Researcher: The target is the 14 kDa phosphohistidine phosphatase from Plectus sambesii: MDSVENVDIDGSGKFKYILIKVTDKTGKDSKFIVRGYGRCEFHDKIMEEVTSALGDKYTLDCVGGGKIVHHPDKKQMAVFGESQGFGQADHAKSIEILKKRYPDYSFSQEEAKE

The starting antibody Fv, numbered sequentially along each chain, is: VH: EVQLVQSGAEVKKPGASVKVSCKASGYTFNKFYMYWVRQAPGQGLEWIGEINPRTGEANFNEKFKSRATLTVDTSTSTAYLELSSLRSEDTAVYYCARRSPRDYWGQGTLVTVSS VL: DIQMTQSPSSLSASVGDRVTITCKASQNIDFPLAWFQQKPGKAPKGLIYSTSLLQSGVPSRFSGSGSGTDFTLTISSLQPEDFATYYCQQYGDGPITFGQGTKVEIK

Predicted complex (target, then binder):
Amino acid sequence: MDSVENVDIDGSGKFKYILIKVTDKTGKDSKFIVRGYGRCEFHDKIMEEVTSALGDKYTLDCVGGGKIVHHPDKKQMAVFGESQGFGQADHAKSIEILKKRYPDYSFSQEEAKE
Amino acid sequence: EVQLVQSGAEVKKPGASVKVSCKASGYTFNKFYMYWVRQAPGQGLEWIGEINPRTGEANFNEKFKSRATLTVDTSTSTAYLELSSLRSEDTAVYYCARRSPRDYWGQGTLVTVSS
Amino acid sequence: DIQMTQSPSSLSASVGDRVTITCKASQNIDFPLAWFQQKPGKAPKGLIYSTSLLQSGVPSRFSGSGSGTDFTLTISSLQPEDFATYYCQQYGDGPITFGQGTKVEIK
């Protein structure tokens, strides 16, 4: 399980993301991971790519999605919204995971207003 | 256990309106889109539209946009489809469905439009 | 709007046969595609989502594949309960479209 990255997201921009529960094949060890890419027009495409990479070794359950706005220059992330197909992720849990990878960042569950 | 329970069958005259309800249980209602599909006798599936229960925003098949209304009541976890200016070709079974990796469908509501 | 065209519109098969149903999109797509099973008088039942991912509780004899414009549902060994009509569906952040259906009948 340690070889599975907790966070793999684009370095900047606005993109779709999903929250995934990863369980080893014994069912004993599990964690949540965050994945999101601007190249993926749909949340389902993110799930397809992650399943292709990890599905042989792990059981994967997408527990919701949304969007991320990643502002590396300002060290800010917004984590919000939902997936039409997978529903709304628990964004507080996603932010908890993201904070470990990006400890200097400020996070919100709302897209910034103009 | 996820369930979508729809209102009962309706018989309508041309020009009338119908409002079909879809009561959801077993999940957090406002986290998932609800969509509506109809099936005329002996025909395939036709998407009518969808609604985000969290925001109330709806998108429609252009064919229905002028006559269809989608609403939700989050306090009762119920979605509604209203179709106005009914015609005989609107005779169909109407389904609500929740989109997810594990789709759930209502049992269907037969709407019959006859003179 | 993206149109989905299924082939064949109907087929006859025997228990144990390998059955292949195709769905062709009107343009290249890199988006979610689903497959549904429907029996007479019943609501559709989801089989496959995201092109190739099985819904929970769906037997492993069902598989989905494809990309671009060409997508396939395969039943590796047809069972008595598999005689039904099958629909593909493209679904994304916008209009949903269905194929016209493929009826699988007992030979």

Modeller: Every structure and binding outcome here is computed rather than measured.

Researcher: VH Lys31 rests against target Gln88, and their backbones share a hydrogen bond. After Lys31 to Ser, is binding more or less avid?

Modeller: Less avid, the predictions suggest, with no reliable pose. Serine can make the same backbone bond, so the lost side-chain packing may matter in this setting. The starting design stays.

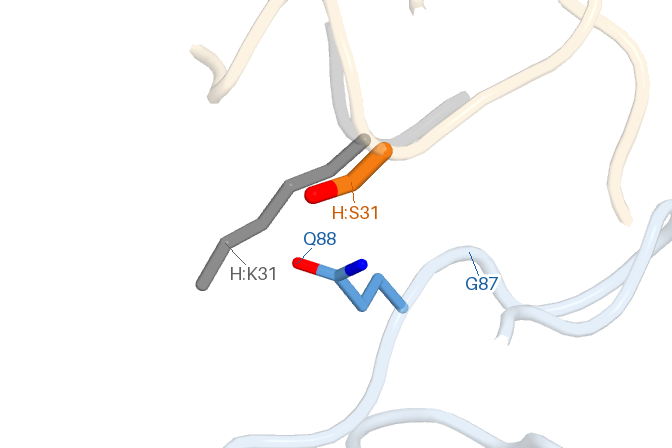
VH Lys31 to Ser, overlaid on the earlier pose near target Gly87 and Gln88, with the old side chain gray, the new orange and the target blue. Throughout, dashed lines are the polar contacts of just the one model drawn; only those that persist from model to model count as bonds in the text.

Researcher: Next come VH Ser100 to Gly, VL Phe31 to Ile and VL Gly94 to Gln. The serine grazes target Gly85, the phenylalanine lies against target Phe42, and the glycine has no steady partner. Gain or loss?

Modeller: A predicted gain, making this the best design so far. VH Gly100 forms a backbone hydrogen bond with target Gly85, perhaps because glycine allows a closer approach. VL Ile31 meets target helix residues Asp44, Lys45 and Glu48. VL Gln94 brushes target Gln84, which VH Arg99 leaves. No single change can take the credit.

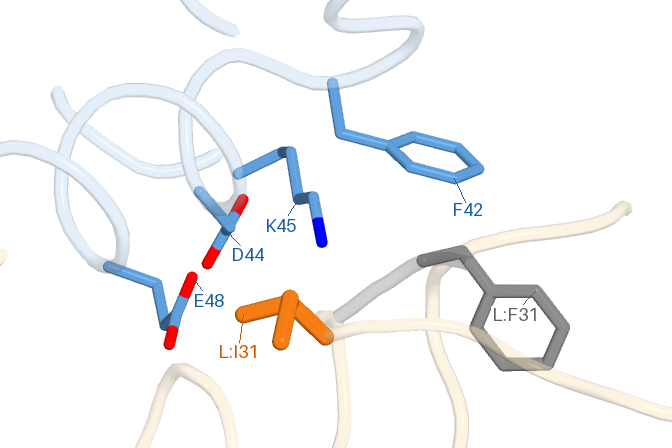
VL Phe31 to Ile, with target Phe42, Asp44, Lys45 and Glu48.

Researcher: VH Tyr33 contacts target Glu82 and Gln84, VH Arg99 contacts target Gly85, and VL Tyr91 hydrogen-bonds to target Asp44. Verdict on VH Tyr33 to Met, VH Arg99 to Pro and VL Tyr91 to Phe?

Modeller: Strongly detrimental in the prediction, with no dependable pose. Phenylalanine lacks the bonding hydroxyl and proline constrains the loop, but their effects cannot be separated.

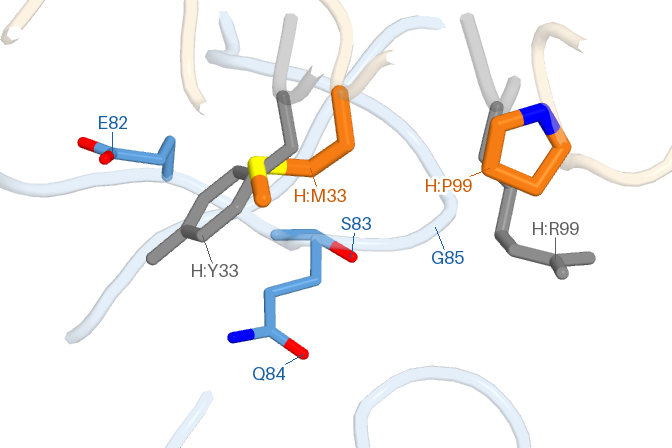
VH Tyr33 to Met and Arg99 to Pro, with target Glu82, Gln84 and Gly85.

Researcher: Does VH Lys31 to Asp, at the contact with target Gln88, make a better or worse binder?

Modeller: A much worse predicted binder, without a trustworthy pose. Shortening the side chain may cost packing, and a negative charge may suit this rather acidic site poorly.

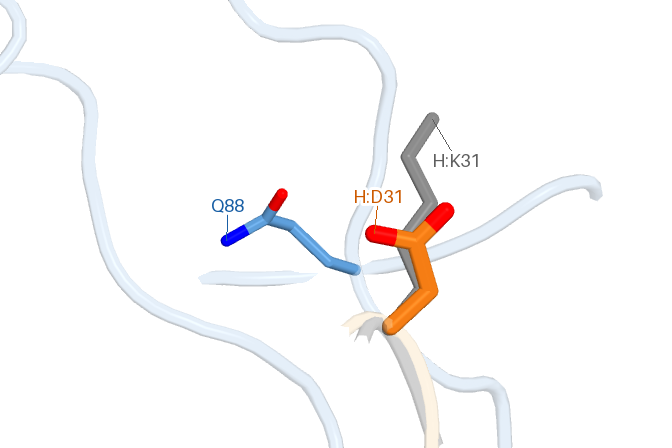
VH Lys31 to Asp, overlaid on the earlier pose beside target Gln88.

Researcher: Consider VH Lys31 to Arg, VH Arg54 to Lys, VL Asp30 to Ile and VL Leu53 to Asn. The old residues respectively touch target Gln88, form a salt bridge with Glu82, form another with Lys45 while touching Phe42, and contact Met47. More or less avid?

Modeller: Far less avid, as modelled, and the pose is uncertain. Both VH changes preserve charge, whereas the VL changes remove a charge partner and a hydrophobic contact. Any could contribute.

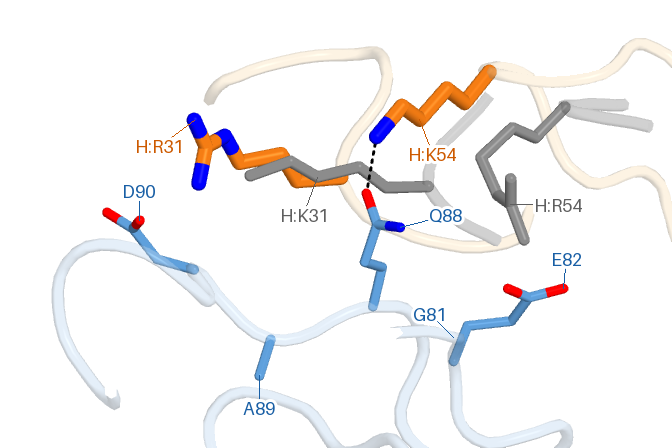
VH Lys31 to Arg and Arg54 to Lys, with target Glu82, Gln88 and Asp90.

Researcher: What about VH Arg54 to Tyr with VL Asp30 to Glu, Tyr91 to Asn and Ile96 to Gln? These positions hold both those salt bridges, the hydrogen bond to target Asp44 and a faint contact with target Gln84. Gain or loss?

Modeller: A large predicted loss, with no convincing placement. Tyrosine cannot replace arginine's charge, and asparagine may be too short to reach target Asp44, though neither is tested alone.

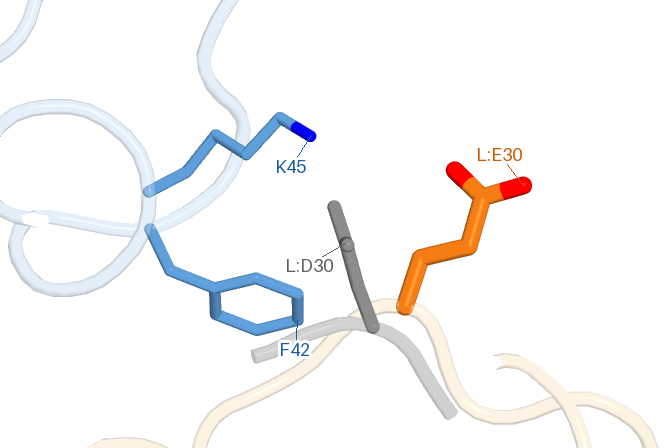
VL Asp30 to Glu, overlaid on the earlier pose near target Phe42 and Lys45.

Researcher: VH Lys31 meets target Gln88, VH Asn52 hydrogen-bonds to target Glu82, and VL Pro32 sits against target Phe42 and Asp44. Verdict on VH Lys31 to Asn, VH Asn52 to Ser and VL Pro32 to Leu?

Modeller: Predicted to be very detrimental. Three contact points change together, and without a reliable pose the cause remains open.

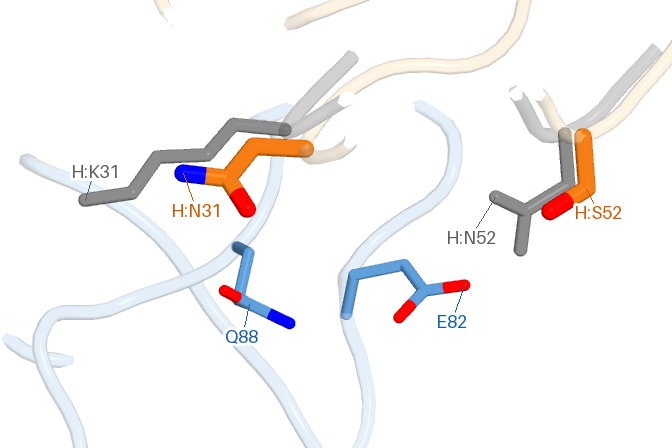
VH Lys31 to Asn and Asn52 to Ser, overlaid on the earlier pose near target Glu82 and Gln88.

Researcher: Take VH Arg54 to Thr alone, at the salt bridge with target Glu82. Better binder or worse?

Modeller: Much worse, by prediction, with no settled pose. Short, neutral threonine probably cannot reach the polar partners available to arginine.

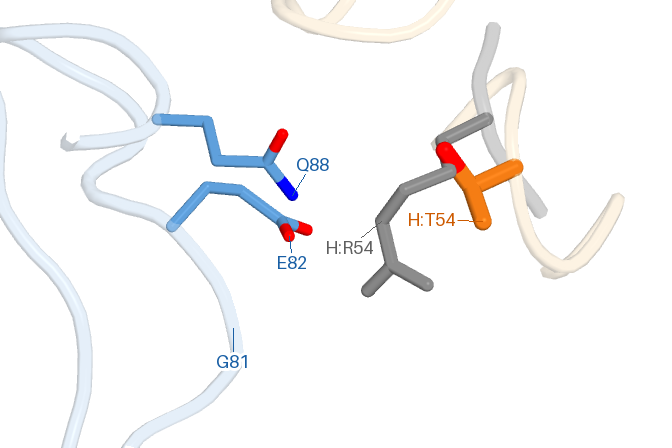
VH Arg54 to Thr, with target Glu82 and Gln88.

Researcher: VH Glu50 hydrogen-bonds to target Gln84, VL Asp30 pairs with target Lys45, and VL Tyr91 bonds to target Asp44. After VH Glu50 to Leu, VL Asp30 to Tyr and VL Tyr91 to His, is binding more or less avid?

Modeller: Far less avid, the model suggests, and it finds no clear pose. Leucine cannot make that hydrogen bond, nor tyrosine that salt bridge, so several losses may add up.

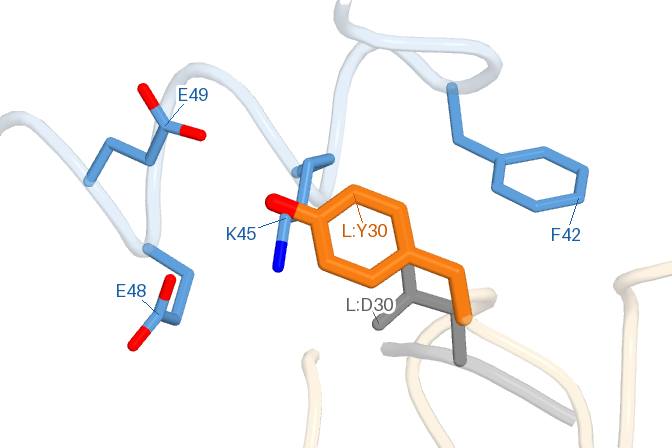
VL Asp30 to Tyr, overlaid on the earlier pose near target Phe42, Lys45 and Glu48.

Researcher: Now VH Phe32 to Val and Asn52 to Ser, with VL Asp30 to Ser and Tyr49 to Phe. Both old aromatic rings lie against target Phe86, VH Phe32 also meets target Gly87, and the other two residues engage target Glu82 and Lys45. Gain or loss?

Modeller: A heavy computed loss, leaving the pose undetermined. Three side chains shrink and the fourth loses a hydroxyl, plausibly weakening both packing and polar contacts.

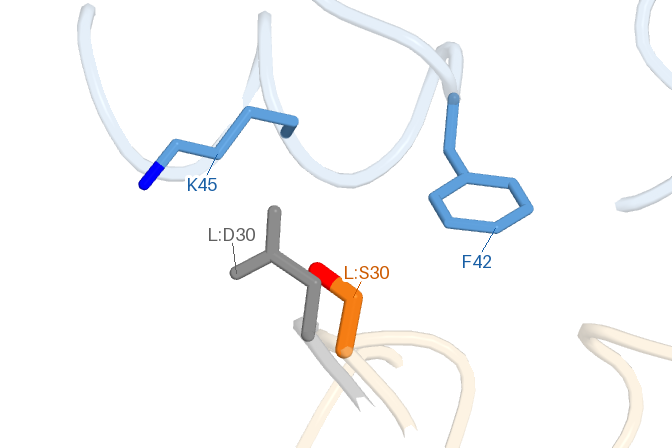
VL Asp30 to Ser, with target Phe42 and Lys45.

Researcher: VL Leu53 nestles against target Met47. Verdict on Leu53 to Tyr?

Modeller: Severely detrimental in the model, with no credible pose. A long, rigid ring may not fit where leucine meets the helix.

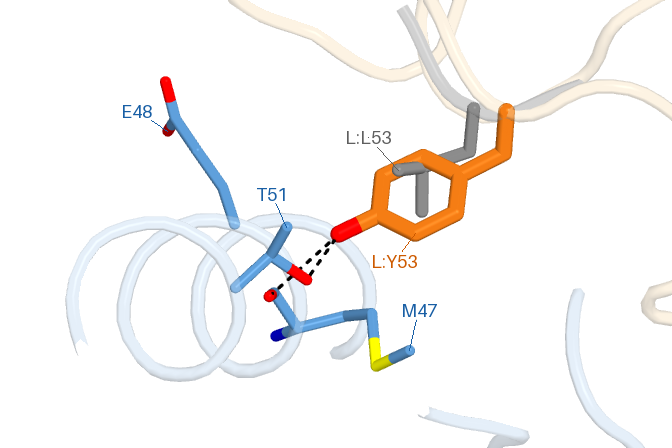
VL Leu53 to Tyr, with target Met47, Glu48 and Thr51.

Researcher: VL Ser52 has no consistent contact with the target. Does Ser52 to Arg make a better or worse binder?

Modeller: A better predicted binder, and now the best design so far. Arginine forms a salt bridge with target Glu48 and a hydrogen bond with target Ser52. Its length and charge apparently recruit more of the helix.

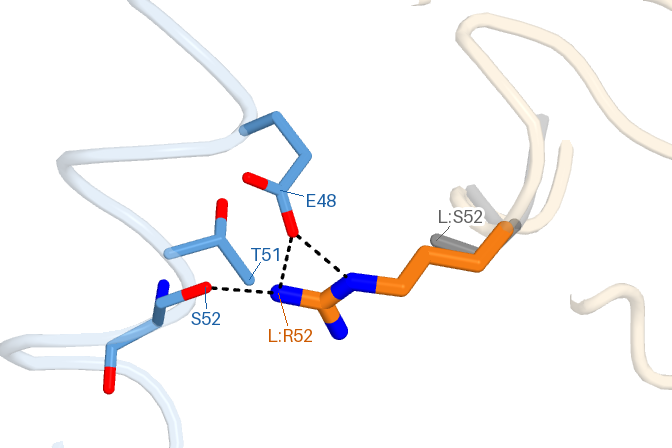
VL Ser52 to Arg, with target Glu48, Thr51 and Ser52.

Researcher: Next is VH Arg99 to Tyr with VL Ile31 to Ala, Ser50 to Gly and Gly92 to Arg. In order, the old residues touch target Gly85, lie along Asp44, Lys45 and Glu48, hydrogen-bond to Asp44, and graze Phe42. More or less avid?

Modeller: Less avid, as computed. VL Arg92 settles against target Phe42, but VL Ala31 loses target Glu48, VL Gly50 loses the hydrogen bond, and VH Tyr99 only skims target Gly85. VL Arg52 also loses its bond to target Ser52. The losses seem to outweigh the added packing.

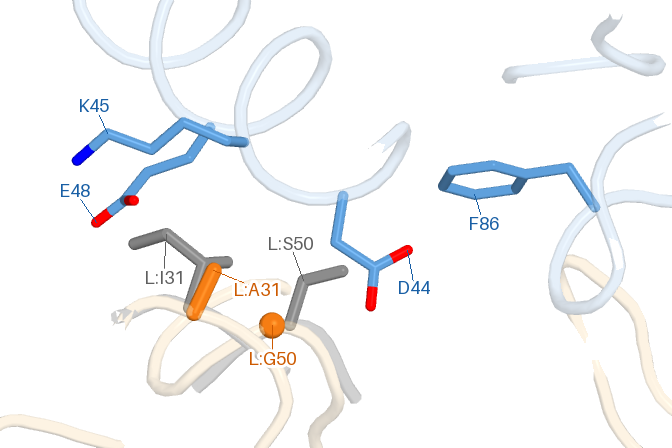
VL Ile31 to Ala and Ser50 to Gly, with target Asp44, Lys45, Glu48 and Phe86.

Researcher: VH Asn52 hydrogen-bonds to target Glu82. Would Asn52 to Tyr be a gain or a loss?

Modeller: A predicted loss. The ring leans on target Glu82, but the hydrogen bond disappears, as does the salt bridge from VH Arg54. Here, packing alone seems not to compensate.

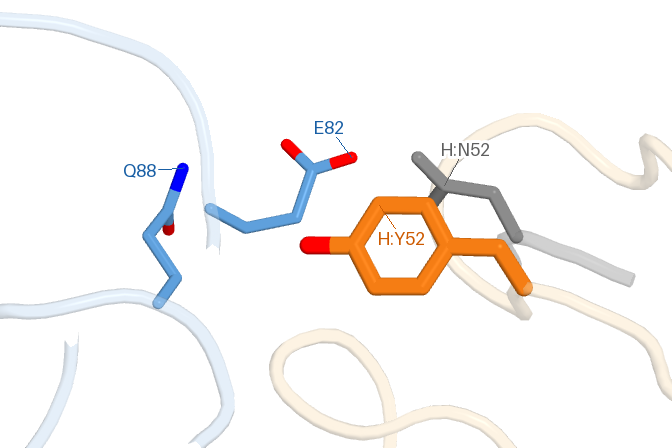
VH Asn52 to Tyr, with target Glu82 and Gln88.

Researcher: Verdict on VL Pro32 to Ile, where proline touches target Phe42 and Asp44?

Modeller: Beneficial in the prediction, so it joins the best design so far. Isoleucine keeps both partners, while VL Asp30 loses touch with target Phe42. The contacts do not explain the improvement, though a snugger fit is possible.

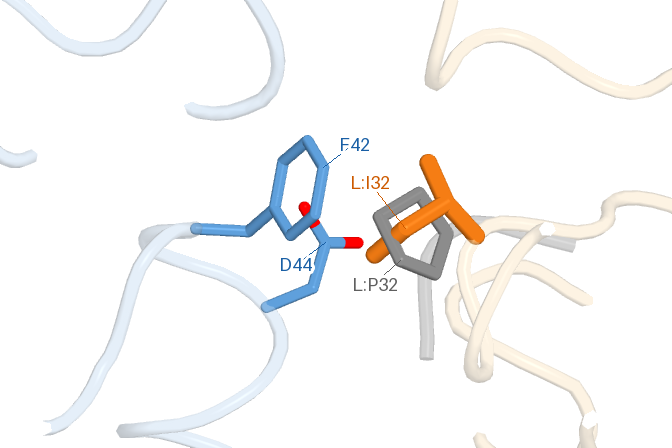
VL Pro32 to Ile, with target Phe42 and Asp44.

Researcher: Consider VH Phe32 to Ser with VL Asp30 to Leu, Ile31 to Tyr and Tyr91 to Arg. The phenylalanine covers target Phe86 and Gly87, while the VL residues engage target Asp44, Lys45 and Glu48. Better binder or worse?

Modeller: Predicted to be far worse, with no dependable pose. Losing aromatic packing and a salt bridge while adding bulk beside the helix could all contribute.

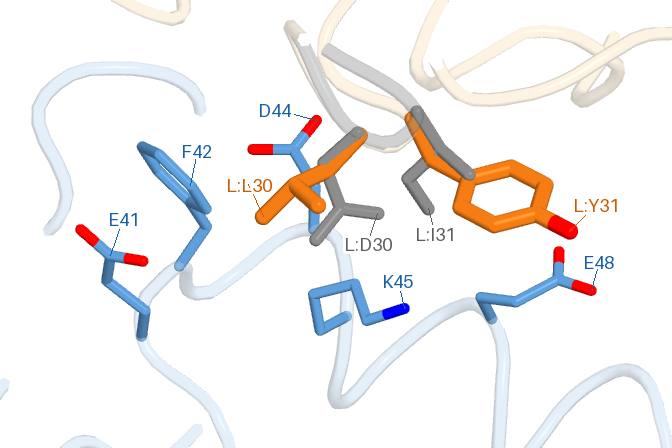
VL Ile31 to Tyr and Asp30 to Leu, overlaid on the earlier pose near target Phe42, Asp44, Lys45 and Glu48.

Researcher: Now VH Lys31 to Ser, Asn52 to Tyr and Pro101 to Ser, plus VL Gly92 to Leu. The old residues respectively bond to target Gln88 and Glu82, rest on Phe86, and brush Phe42. More or less avid?

Modeller: More avid, the predictions say, and this becomes the best design so far. VH Ser101 keeps target Phe86 and adds hydrogen bonds to target Asp61 and the Cys62 backbone. VL Leu92 and Asp30 both contact target Phe42. VH Ser31 retains the backbone bond, VH Tyr52 lies against target Glu82, and VH Arg54 trades its salt bridge for a hydrogen bond to target Gln88. VH Ser31 and Tyr52 each fared worse alone, so the other changes may offset them, or context may alter their effects.

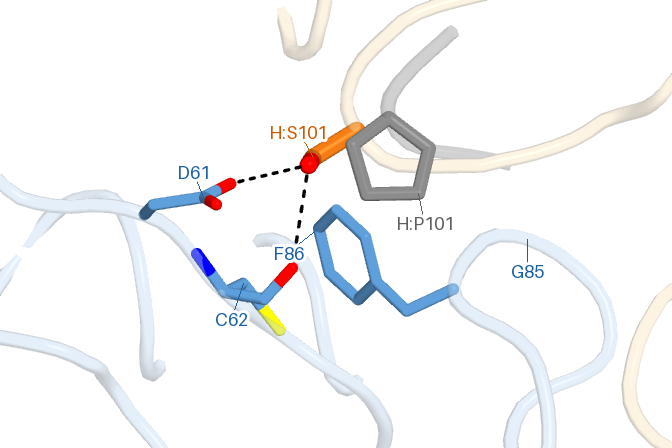
VH Pro101 to Ser, with target Asp61, Cys62, Gly85 and Phe86.

Researcher: VL Ser50 sits against target Asp44 and hydrogen-bonds to it. Is Ser50 to Lys a gain or a loss?

Modeller: A large predicted loss, with no reliable pose. Despite its complementary charge, lysine is probably too long for this close contact.

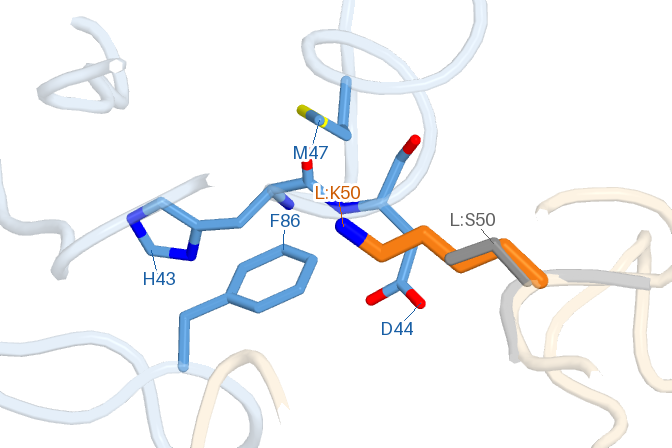
VL Ser50 to Lys, overlaid on the earlier pose near target His43, Asp44, Met47 and Phe86.

Researcher: Which design is best overall?

Modeller: The one carrying VH Ser31, Tyr52, Gly100 and Ser101 with VL Ile31, Ile32, Arg52, Leu92 and Gln94. It has a confidently modelled interface and is predicted to bind far better than the start: VH: EVQLVQSGAEVKKPGASVKVSCKASGYTFNSFYMYWVRQAPGQGLEWIGEIYPRTGEANFNEKFKSRATLTVDTSTSTAYLELSSLRSEDTAVYYCARRGSRDYWGQGTLVTVSS VL: DIQMTQSPSSLSASVGDRVTITCKASQNIDIILAWFQQKPGKAPKGLIYSTRLLQSGVPSRFSGSGSGTDFTLTISSLQPEDFATYYCQQYLDQPITFGQGTKVEIK

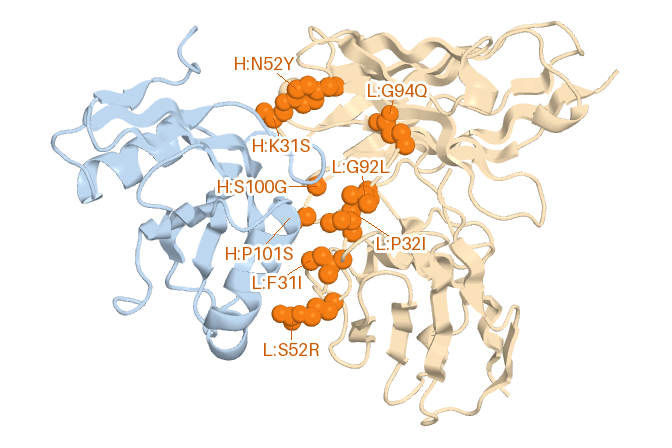
The final complex, with the target pale blue, the binder pale orange and changed side chains as orange spheres.

Researcher: What does this target want from a binder?

Modeller: Along the target's helix, the predictions favor hydroxyls at VL Ser50 and Tyr91 for Asp44, complementary charges at VL Asp30 and Arg52 for Lys45 and Glu48, and branched hydrophobic residues at VL 31, 32, 53 and 92 against the helix and neighboring Phe42.

At the target's Glu82 to Gln88 loop, they favor aromatic packing from VH Phe32, VH Tyr33 and VL Tyr49, polar partners at VH Glu50 and Arg54, and backbone bonds from VH Ser31 and Gly100. Small, polar VH Ser101 also reaches the target's strand at Asp61 and Cys62. Many of these preferences come from retained contacts or grouped changes.

Single changes give the clearest predicted warnings: avoid aspartate at VH 31, threonine at VH 54, lysine at VL 50 and tyrosine at VL 53.